The binder in this study covered a patch of loops, strands and helix on a GIY-YIG domain-containing protein from the Parcubacteria group. Tryptophans and aliphatic side chains made much of this surface hydrophobic, while an asparagine, a lysine and an arginine lent it some polarity.

Target sequence: MQLAWQKCLGDVWGPLLTVDLSHSHFNGMEGVYIIWQGNGPVIRVGQGIIRDRLSAHRRDTDITAYQNLYVTWAPVSAACRNGVERYLANILKPRVGDAFPNVNPIQAFLPWPWQMI

Starting nanobody: QVQLVESGGGSVQAGGSLRLSCAASGNTDYILTMGWFRQGPGKEREGVASIFIAIGSTYYTDSVKGRFTISQDNAKNTIYLQMNSLKPEDTAMYFCAGTENVLALPGKPSDYEYWGRGTQVTVSS

The two are predicted to dock like this:
Amino acid sequence: MQLAWQKCLGDVWGPLLTVDLSHSHFNGMEGVYIIWQGNGPVIRVGQGIIRDRLSAHRRDTDITAYQNLYVTWAPVSAACRNGVERYLANILKPRVGDAFPNVNPIQAFLPWPWQMI
Amino acid sequence: QVQLVESGGGSVQAGGSLRLSCAASGNTDYILTMGWFRQGPGKEREGVASIFIAIGSTYYTDSVKGRFTISQDNAKNTIYLQMNSLKPEDTAMYFCAGTENVLALPGKPSDYEYWGRGTQVTVSS
């Protein structure tokens, strides 16, 4: 499954703590997301209403204990979100999060180019 | 803490084959990429082959494509480097490396935080 992973203006990854979640882009945006530390591990993956989930993670001290946090997100249908989340958790080994959904994973392309080839 | 232990190095004549192994132990659950680097006398350490563990996608430096194959056995937390058609220029200390850095470039040693002690490969003409 190819996903429309989002970058900020200037073709750069958005910092989790400063990306403008009030922007109309997030109105009705549901899908999956990845939070990672710059030059470091994946911290969290998840799914849901993107604005709400990222707002909550900004307040989660288990996540904000890491510095240089970046985020990307992609729209995904409600029928596919749990399967895509399961897949992302399996391959990215996020440091934060409980057991992810017990569903069949749905393969999706990652946002970073060299891991896809 | 993670430990990487290489084995399988040695001496071989040009055209021969060797198989390197790298066993990972300790807190290995978060390693995303493992690979092989080599360093010849008076040269900088260079990437040889890498594998993104969860997907199995691979990288090879141009000089080894078609001759070397990286593979994994996840049940043993082990990667391998099958080296065929060896040449004298393949002579180097070979190091296993691993990283939790999701953006790590396969040929960039500074992106890898875990290293083995190395195993010597010597190819005589």
């Amino acid at each position: 499954m190819q996903l429309a992973w989002q970058k900020c203006l200037g073709d750069v990854w958005g910092p989790l703590l400063t990306v403008d979640l009030s922007h109309s882009h997030f109105n009705g945006m549901e899908g999956v997301y990845i939070i990672w530390q710059g030059n470091g591990p994946v911290i969290r993956v998840g799914q849901g209403i993107i604005r709400d989930r990222l707002s909550a993670h900004r307040r989660d001290t288990d996540i904000t204990a890491y510095q240089n946090l970046y985020v990307t997100w992609a729209p995904v249908s409600a029928a596919c979100r749990n399967g895509v989340e399961r897949y992302l958790a399996n391959i990215l080994k996020p440091r934060v999060g409980d057991a992810f959904p017990n569903v069949n994973p749905i393969q999706a392309f990652l946002p970073w180019p060299w891991q896809m080839i | 803490q993670v430990q990487l232990v290489e084995s399988g190095g040695g001496s071989v004549q040009a055209g021969g084959s060797l198989r390197l192994s790298c066993a990972a132990s300790g807190n290995t659950d978060y390693i995303l990429t493992m690979g092989w680097f080599r360093q010849g006398p008076g040269k900088e350490r260079e990437g040889v082959a890498s594998i993104f563990i969860a997907i199995g996608s691979t990288y090879y430096t141009d000089s080894v494509k078609g001759r070397f194959t990286i593979s994994q056995d996840n049940a043993k937390n082990t990667i391998y480097l099958q080296m065929n058609s060896l040449k004298p220029e393949d002579t180097a200390m070979y190091f296993c490396a691993g990283t939790e850095n999701v953006l790590a470039l396969p040929g960039k040693p500074s992106d890898y935080e875990y290293w083995g002690r190395g195993t010597q490969v010597t190819v005589s003409s």

Every structure and every outcome described here was computed, and none was measured. Residues are numbered sequentially along each chain, not by an antibody scheme.

At the start, the binder's CDR1 lay against target Leu92, Lys93 and Arg95, and CDR2 against target Ile91, Leu110 and Gln115. CDR3 reached from target Arg95 past Gly40 to Trp112 and Trp114. Each mutant of the binder was made from the running best and compared with it.

## Ser57Asn/Val102Phe

Ser57 in CDR2 grazed target Gln115 and Ile117, while Val102 in CDR3 rested on target Trp36, Val42 and Trp112. With both replaced, the binder ended up stronger in the prediction and became the running best. Phe102 kept the backbone hydrogen bond with target Gly40 and extended its packing to Ile34, Leu92 and Pro111, whereas Asn57 only brushed target Trp114. Better filling of a hydrophobic hollow was a likely reason, although neither mutation was tested alone.

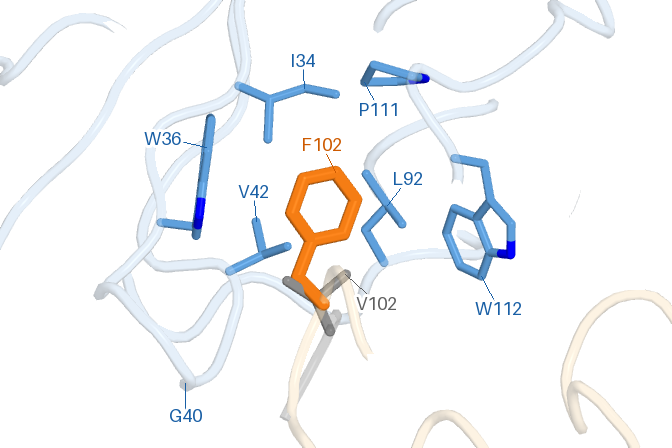
Val102Phe, with the old side chain gray and the new one orange, among blue target residues including Ile34, Trp36, Val42 and Trp112. The close-ups each come from a single predicted structure, whose polar contacts are dashed; the text goes by what most predictions agree on, which may be fewer bonds.

## Leu32Ile

Leu32 in CDR1 touched target Leu92 and Lys93. With isoleucine in place, the binder was expected to bind about as well, and the running best stood. The isomer kept the same partners, which probably explained the tie. Elsewhere, binder Glu100 gained contact with target Pro41, and the hydrogen bond to target Gly40 was lost.

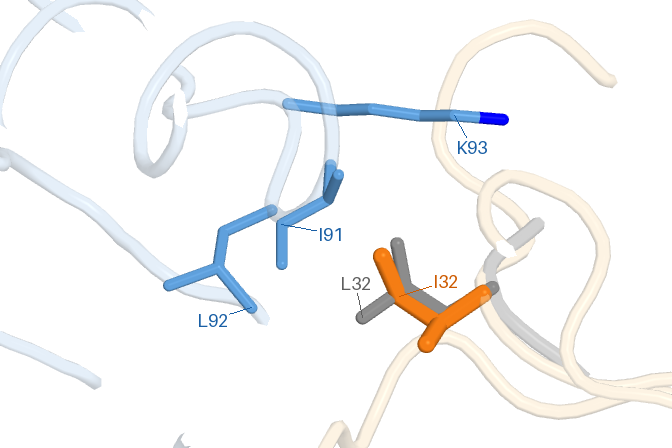
Leu32Ile beside target Ile91, Leu92 and Lys93.

## Asn101Tyr

Asn101 in CDR3 lay against target Asn39. Compared with the running best, the tyrosine mutant was predicted to be far weaker. It could not be placed reliably on the target, perhaps because the ring was too bulky for a position so close to that loop.

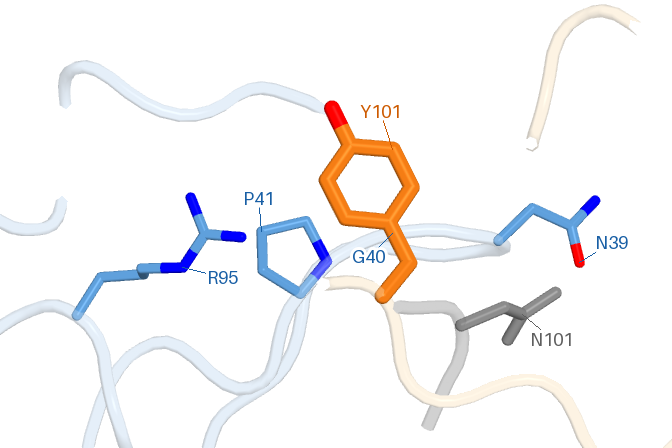
Asn101Tyr with target Asn39, Gly40, Pro41 and Arg95.

## Leu32Phe/Phe102His

Leu32 met target Leu92 and Lys93, and Phe102 occupied the hollow around target Trp36 and Val42. Swapping in this pair left a far weaker predicted binder. No dependable binding geometry emerged. Burying a polar imidazole may have been costly, but the larger ring at position 32 could also have contributed.

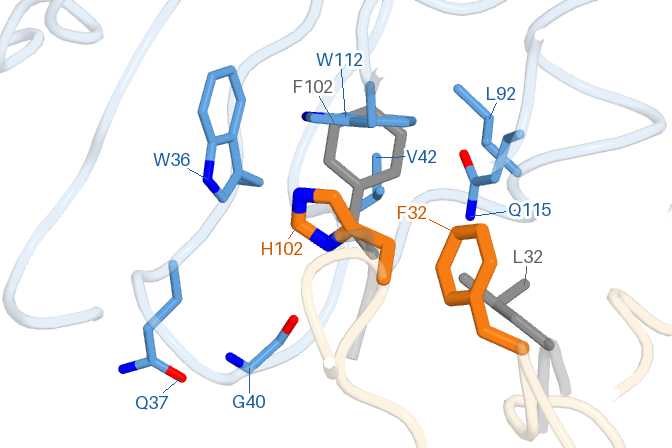
Phe102His and Leu32Phe with target residues including Trp36, Val42, Leu92 and Trp112.

## Asn101Arg

Arginine replaced the small amide that touched target Asn39. With it in place, the binder was expected to bind far worse. Its position on the target was uncertain, but a long, charged side chain plausibly fitted no better here than tyrosine had.

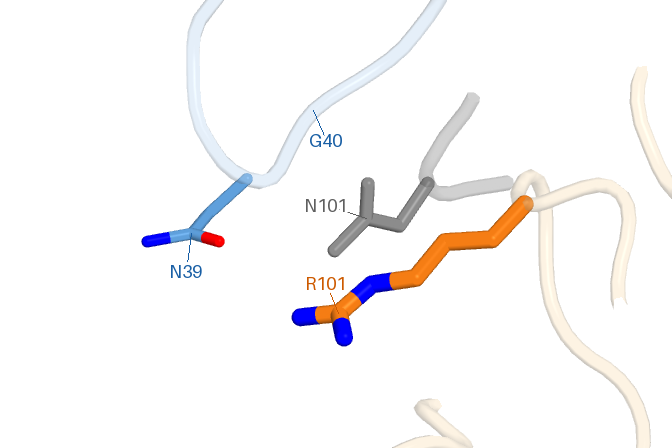
Asn101Arg beside target Asn39 and Gly40.

## Tyr59Phe/Glu100Asp/Phe102Met

Tyr59 in CDR2 touched target Trp114, Glu100 in CDR3 formed a salt bridge with target Arg95, and Phe102 filled the hollow. Against the running best, computed binding was far weaker. The complex was too uncertain to yield contacts. The shorter acid, the lost ring and the missing hydroxyl were all possible causes.

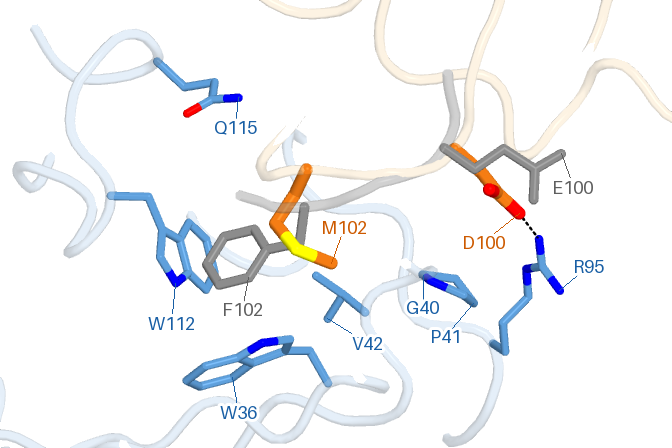
Phe102Met and Glu100Asp with target residues including Trp36, Val42, Arg95 and Trp112.

## Leu32Val/Ile55Val

Leu32 rested on target Leu92 and Lys93, and Ile55 in CDR2 on target Ile91. With valine at both sites, the binder ended up far weaker in the prediction. It found no convincing placement, possibly because the shortened side chains no longer reached the target's helix well.

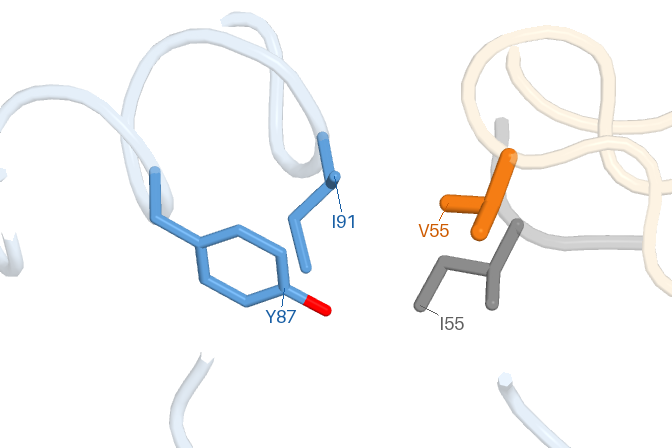
Ile55Val beside target Tyr87 and Ile91.

## Thr33Leu/Asn57Ser/Asn101Gln

Thr33 in CDR1 leaned on target Trp114, which Asn57 only grazed, and Asn101 touched target Asn39. With these mutations, one of them a return to the starting serine, the binder was expected to bind better, and it became the running best. Gln101 met both Asn39 and Gly40 of the target, Ser57 met target Met116, and Leu33 brushed target Trp112. Nearby, binder Leu103 reached target Pro111, and the backbone of binder Ala104 hydrogen-bonded to target Trp112. A slightly longer neutral amide may have suited the loop, though the credit could not be divided.

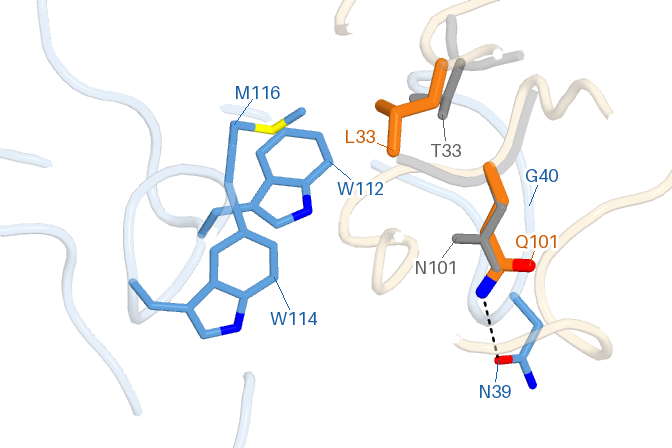
Asn101Gln and Thr33Leu with target Asn39, Gly40, Trp112, Trp114 and Met116.

## Leu32Thr/Ser57Leu

Leu32 now touched target Leu92, and Ser57 target Met116. Relative to the running best, modelled binding was far weaker. Thr32 made no lasting contact, Leu57 lay on target Trp114, and the contacts just gained by binder Leu103 and Ala104 disappeared. Loss of hydrophobic support at position 32 was one plausible cause, added bulk at 57 another.

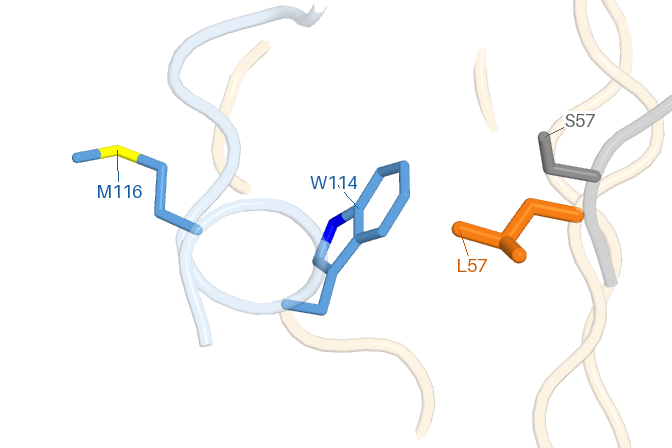
Ser57Leu beside target Trp114 and Met116.

## Tyr30Gly/Phe52Asn/Phe102Tyr

Tyr30 in CDR1 lay along target Lys93 and Arg95, Phe52 in CDR2 met target Leu110, Trp112 and Met116, and Phe102 sat in the hollow. Exchanging all three gave a far weaker predicted binder. No trustworthy arrangement resulted. Removing two rings and bringing a hydroxyl into a nonpolar site could each have hurt.

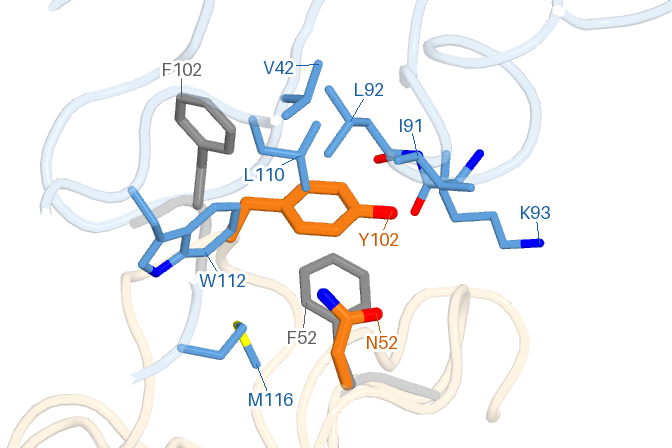
Phe102Tyr and Phe52Asn, laid onto the earlier design's pose, with target residues including Val42, Leu92, Leu110 and Trp112.

## Glu100Lys

Glu100 paired with target Arg95. With lysine in its place, the binder was expected to bind far worse. The geometry was unresolved, but reversing the charge presumably turned an attraction into a repulsion.

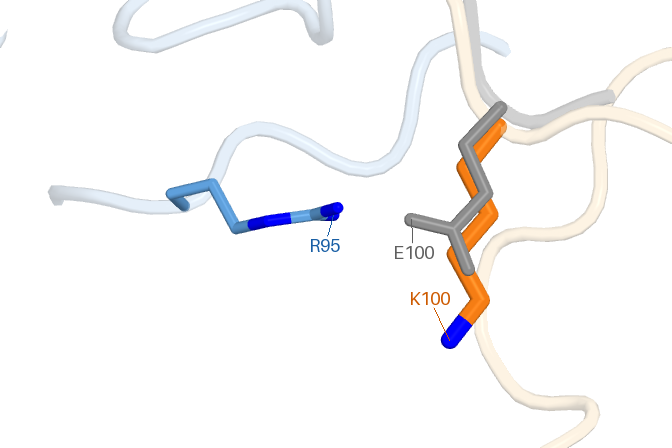
Glu100Lys, laid onto the earlier design's pose, beside target Arg95.

## Ile55Trp/Gln101Val/Leu103Tyr

Ile55 touched target Ile91, Gln101 target Asn39 and Gly40, and Leu103 in CDR3 target Trp13, Trp36, Pro111 and Trp112. Beside the running best, this mutant was computed to be far weaker. Its placement was unreliable, so crowding by the new rings and loss of the amide both remained conjectures.

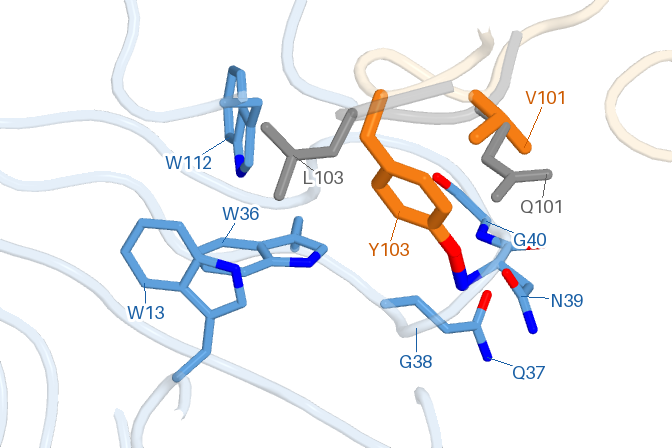
Leu103Tyr and Gln101Val with target residues including Trp13, Trp36, Asn39 and Gly40.

## Phe52Asn

Phe52, which lay against target Leu110, Trp112 and Met116, was now changed alone. With asparagine swapped in, the binder ended up weaker in the prediction. Asn52 touched target Trp114 instead, binder Leu103 lost target Pro111, and binder Ala104 lost its bond to target Trp112. A small polar group probably covered this hydrophobic stretch less well than a ring.

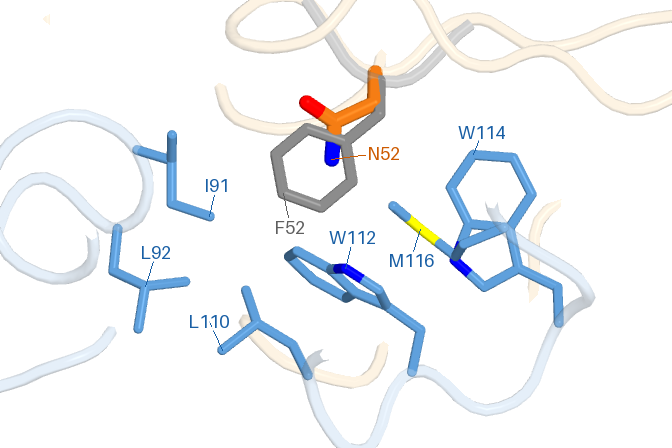
Phe52Asn with target residues including Leu110, Trp112, Trp114 and Met116.

## Tyr30Glu/Phe102Tyr

Tyr30 rested on target Lys93 and Arg95, and Phe102 in the hollow. Carrying both mutations, the binder was expected to bind far worse. No credible complex formed, even though an acid might have complemented those basic neighbours. The lost ring at 30 or a buried hydroxyl at 102 may have been responsible.

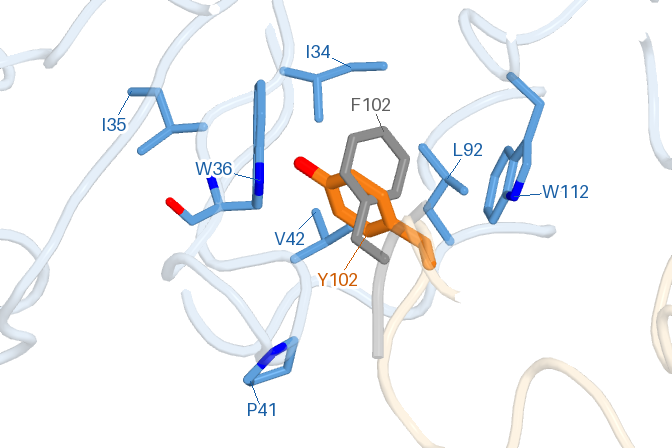
Phe102Tyr, laid onto the earlier design's pose, among target residues including Ile34, Trp36, Val42 and Leu92.

## Tyr30Lys/Phe102His

The same rings were replaced, one from beside target Lys93 and Arg95 and the other from the hollow. Against the running best, predicted binding was far weaker. Contacts could not be assigned, but lysine would have faced like charges, and histidine a nonpolar lining.

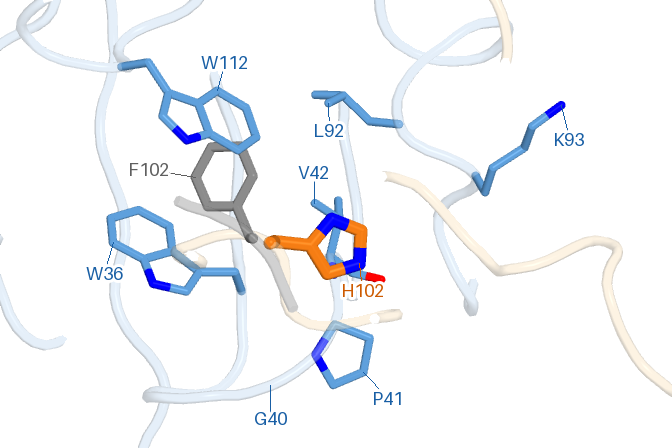
Phe102His, laid onto the earlier design's pose, among target residues including Trp36, Val42, Leu92 and Trp112.

## Leu103Ala

Leu103 nestled against target Trp13, Trp36, Pro111 and Trp112. Swapping in alanine produced a weaker predicted binder. Ala103 merely brushed target Trp112, with which binder Phe52 lost its packing and Ala104 its hydrogen bond. A methyl group seemed too small to span the tryptophan cluster.

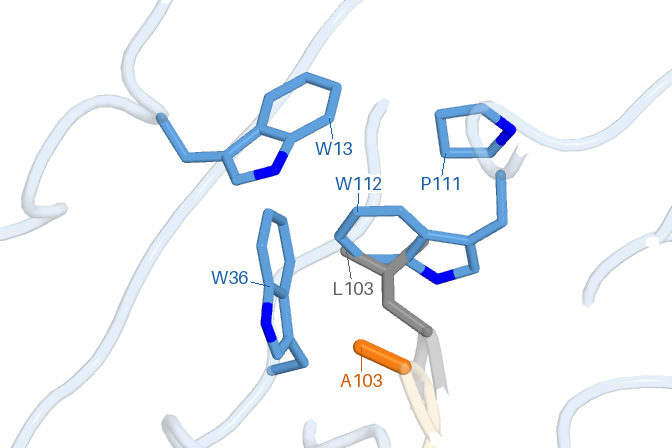
Leu103Ala with target Trp13, Trp36, Pro111 and Trp112.

## Asp111Gly

The binder's Asp111, in CDR3, had no persistent contact with the target. With glycine there, the binder was expected to bind better, and it became the running best. Gly111 also stayed clear of the target. Elsewhere, binder Leu32 and Ile55 gained target Trp114, Phe52 exchanged target Leu110 and Trp112 for Pro113, and Phe102 lost target Trp112. These shifts did not clearly explain the gain, which may have come indirectly from altered loop conformation or charge.

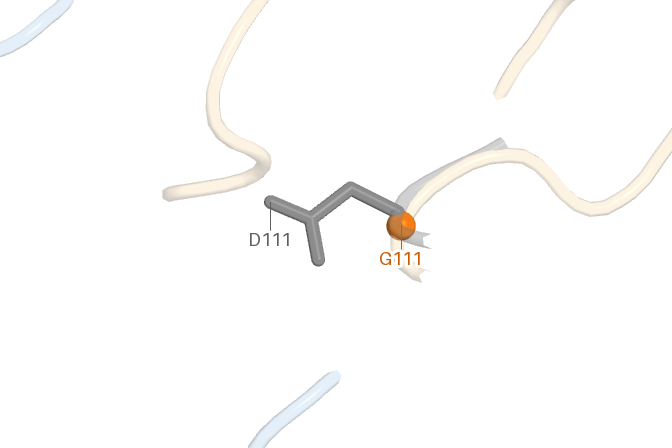
Asp111Gly, with no target residue near enough to be drawn.

## Phe52Trp/Ala54Ser/Glu100Asp

Phe52 touched target Pro113 and Trp114, Ala54 in CDR2 touched target Ile91, and Glu100 paired with target Arg95. Compared with the running best, modelled binding was far weaker. Asp100 kept the salt bridge and Ser54 its partner. Trp52 lay on target Trp112 and Trp114, while binder Leu32, Ile55 and Ser57 lost their hold on Trp114. The larger ring may have displaced them, although its effect was not isolated.

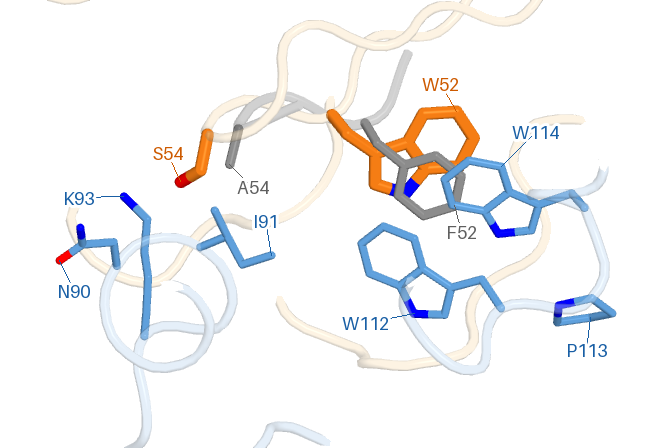
Phe52Trp and Ala54Ser with target residues including Ile91, Trp112, Pro113 and Trp114.

## The final design and the target's preferences

The best design overall carried Thr33Leu/Asn101Gln/Val102Phe/Asp111Gly. It was predicted to bind far better than the starting nanobody, and its interface was modelled with confidence.

Final sequence: QVQLVESGGGSVQAGGSLRLSCAASGNTDYILLMGWFRQGPGKEREGVASIFIAIGSTYYTDSVKGRFTISQDNAKNTIYLQMNSLKPEDTAMYFCAGTEQFLALPGKPSGYEYWGRGTQVTVSS

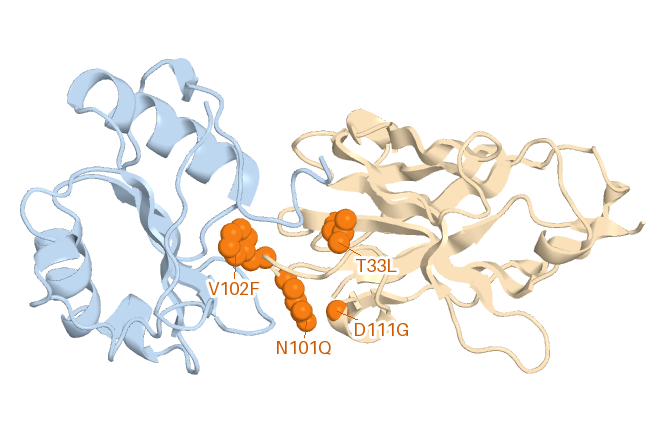
The whole final complex, with the target pale blue, the binder pale orange and side chains that differ from the start as orange spheres.

The predictions favored an interface centred on binder positions 100 to 103. Glutamate at 100 paired with target Arg95, and a neutral amide suited 101, where glutamine finally hydrogen-bonded to the backbone of target Asn39. Phenylalanine at 102 filled the hollow lined by target Ile34, Trp36, Val42 and Leu92, while leucine at 103 covered target Trp13 and Trp36. Around this core, the favored binder kept Tyr30 against target Lys93 and Arg95, and nonpolar side chains at 32, 52, 54 and 55 against the target's helix and Trp114 loop. Away from the contact surface, glycine was preferred to aspartate at binder position 111.

Single mutations argued against lysine at 100, tyrosine or arginine at 101, alanine at 103 and asparagine at 52. Replacing Phe102 with histidine, tyrosine or methionine, giving up Tyr30, or shrinking Leu32 was also disfavored in the predictions, but only in combination with other mutations, so those warnings were less certain.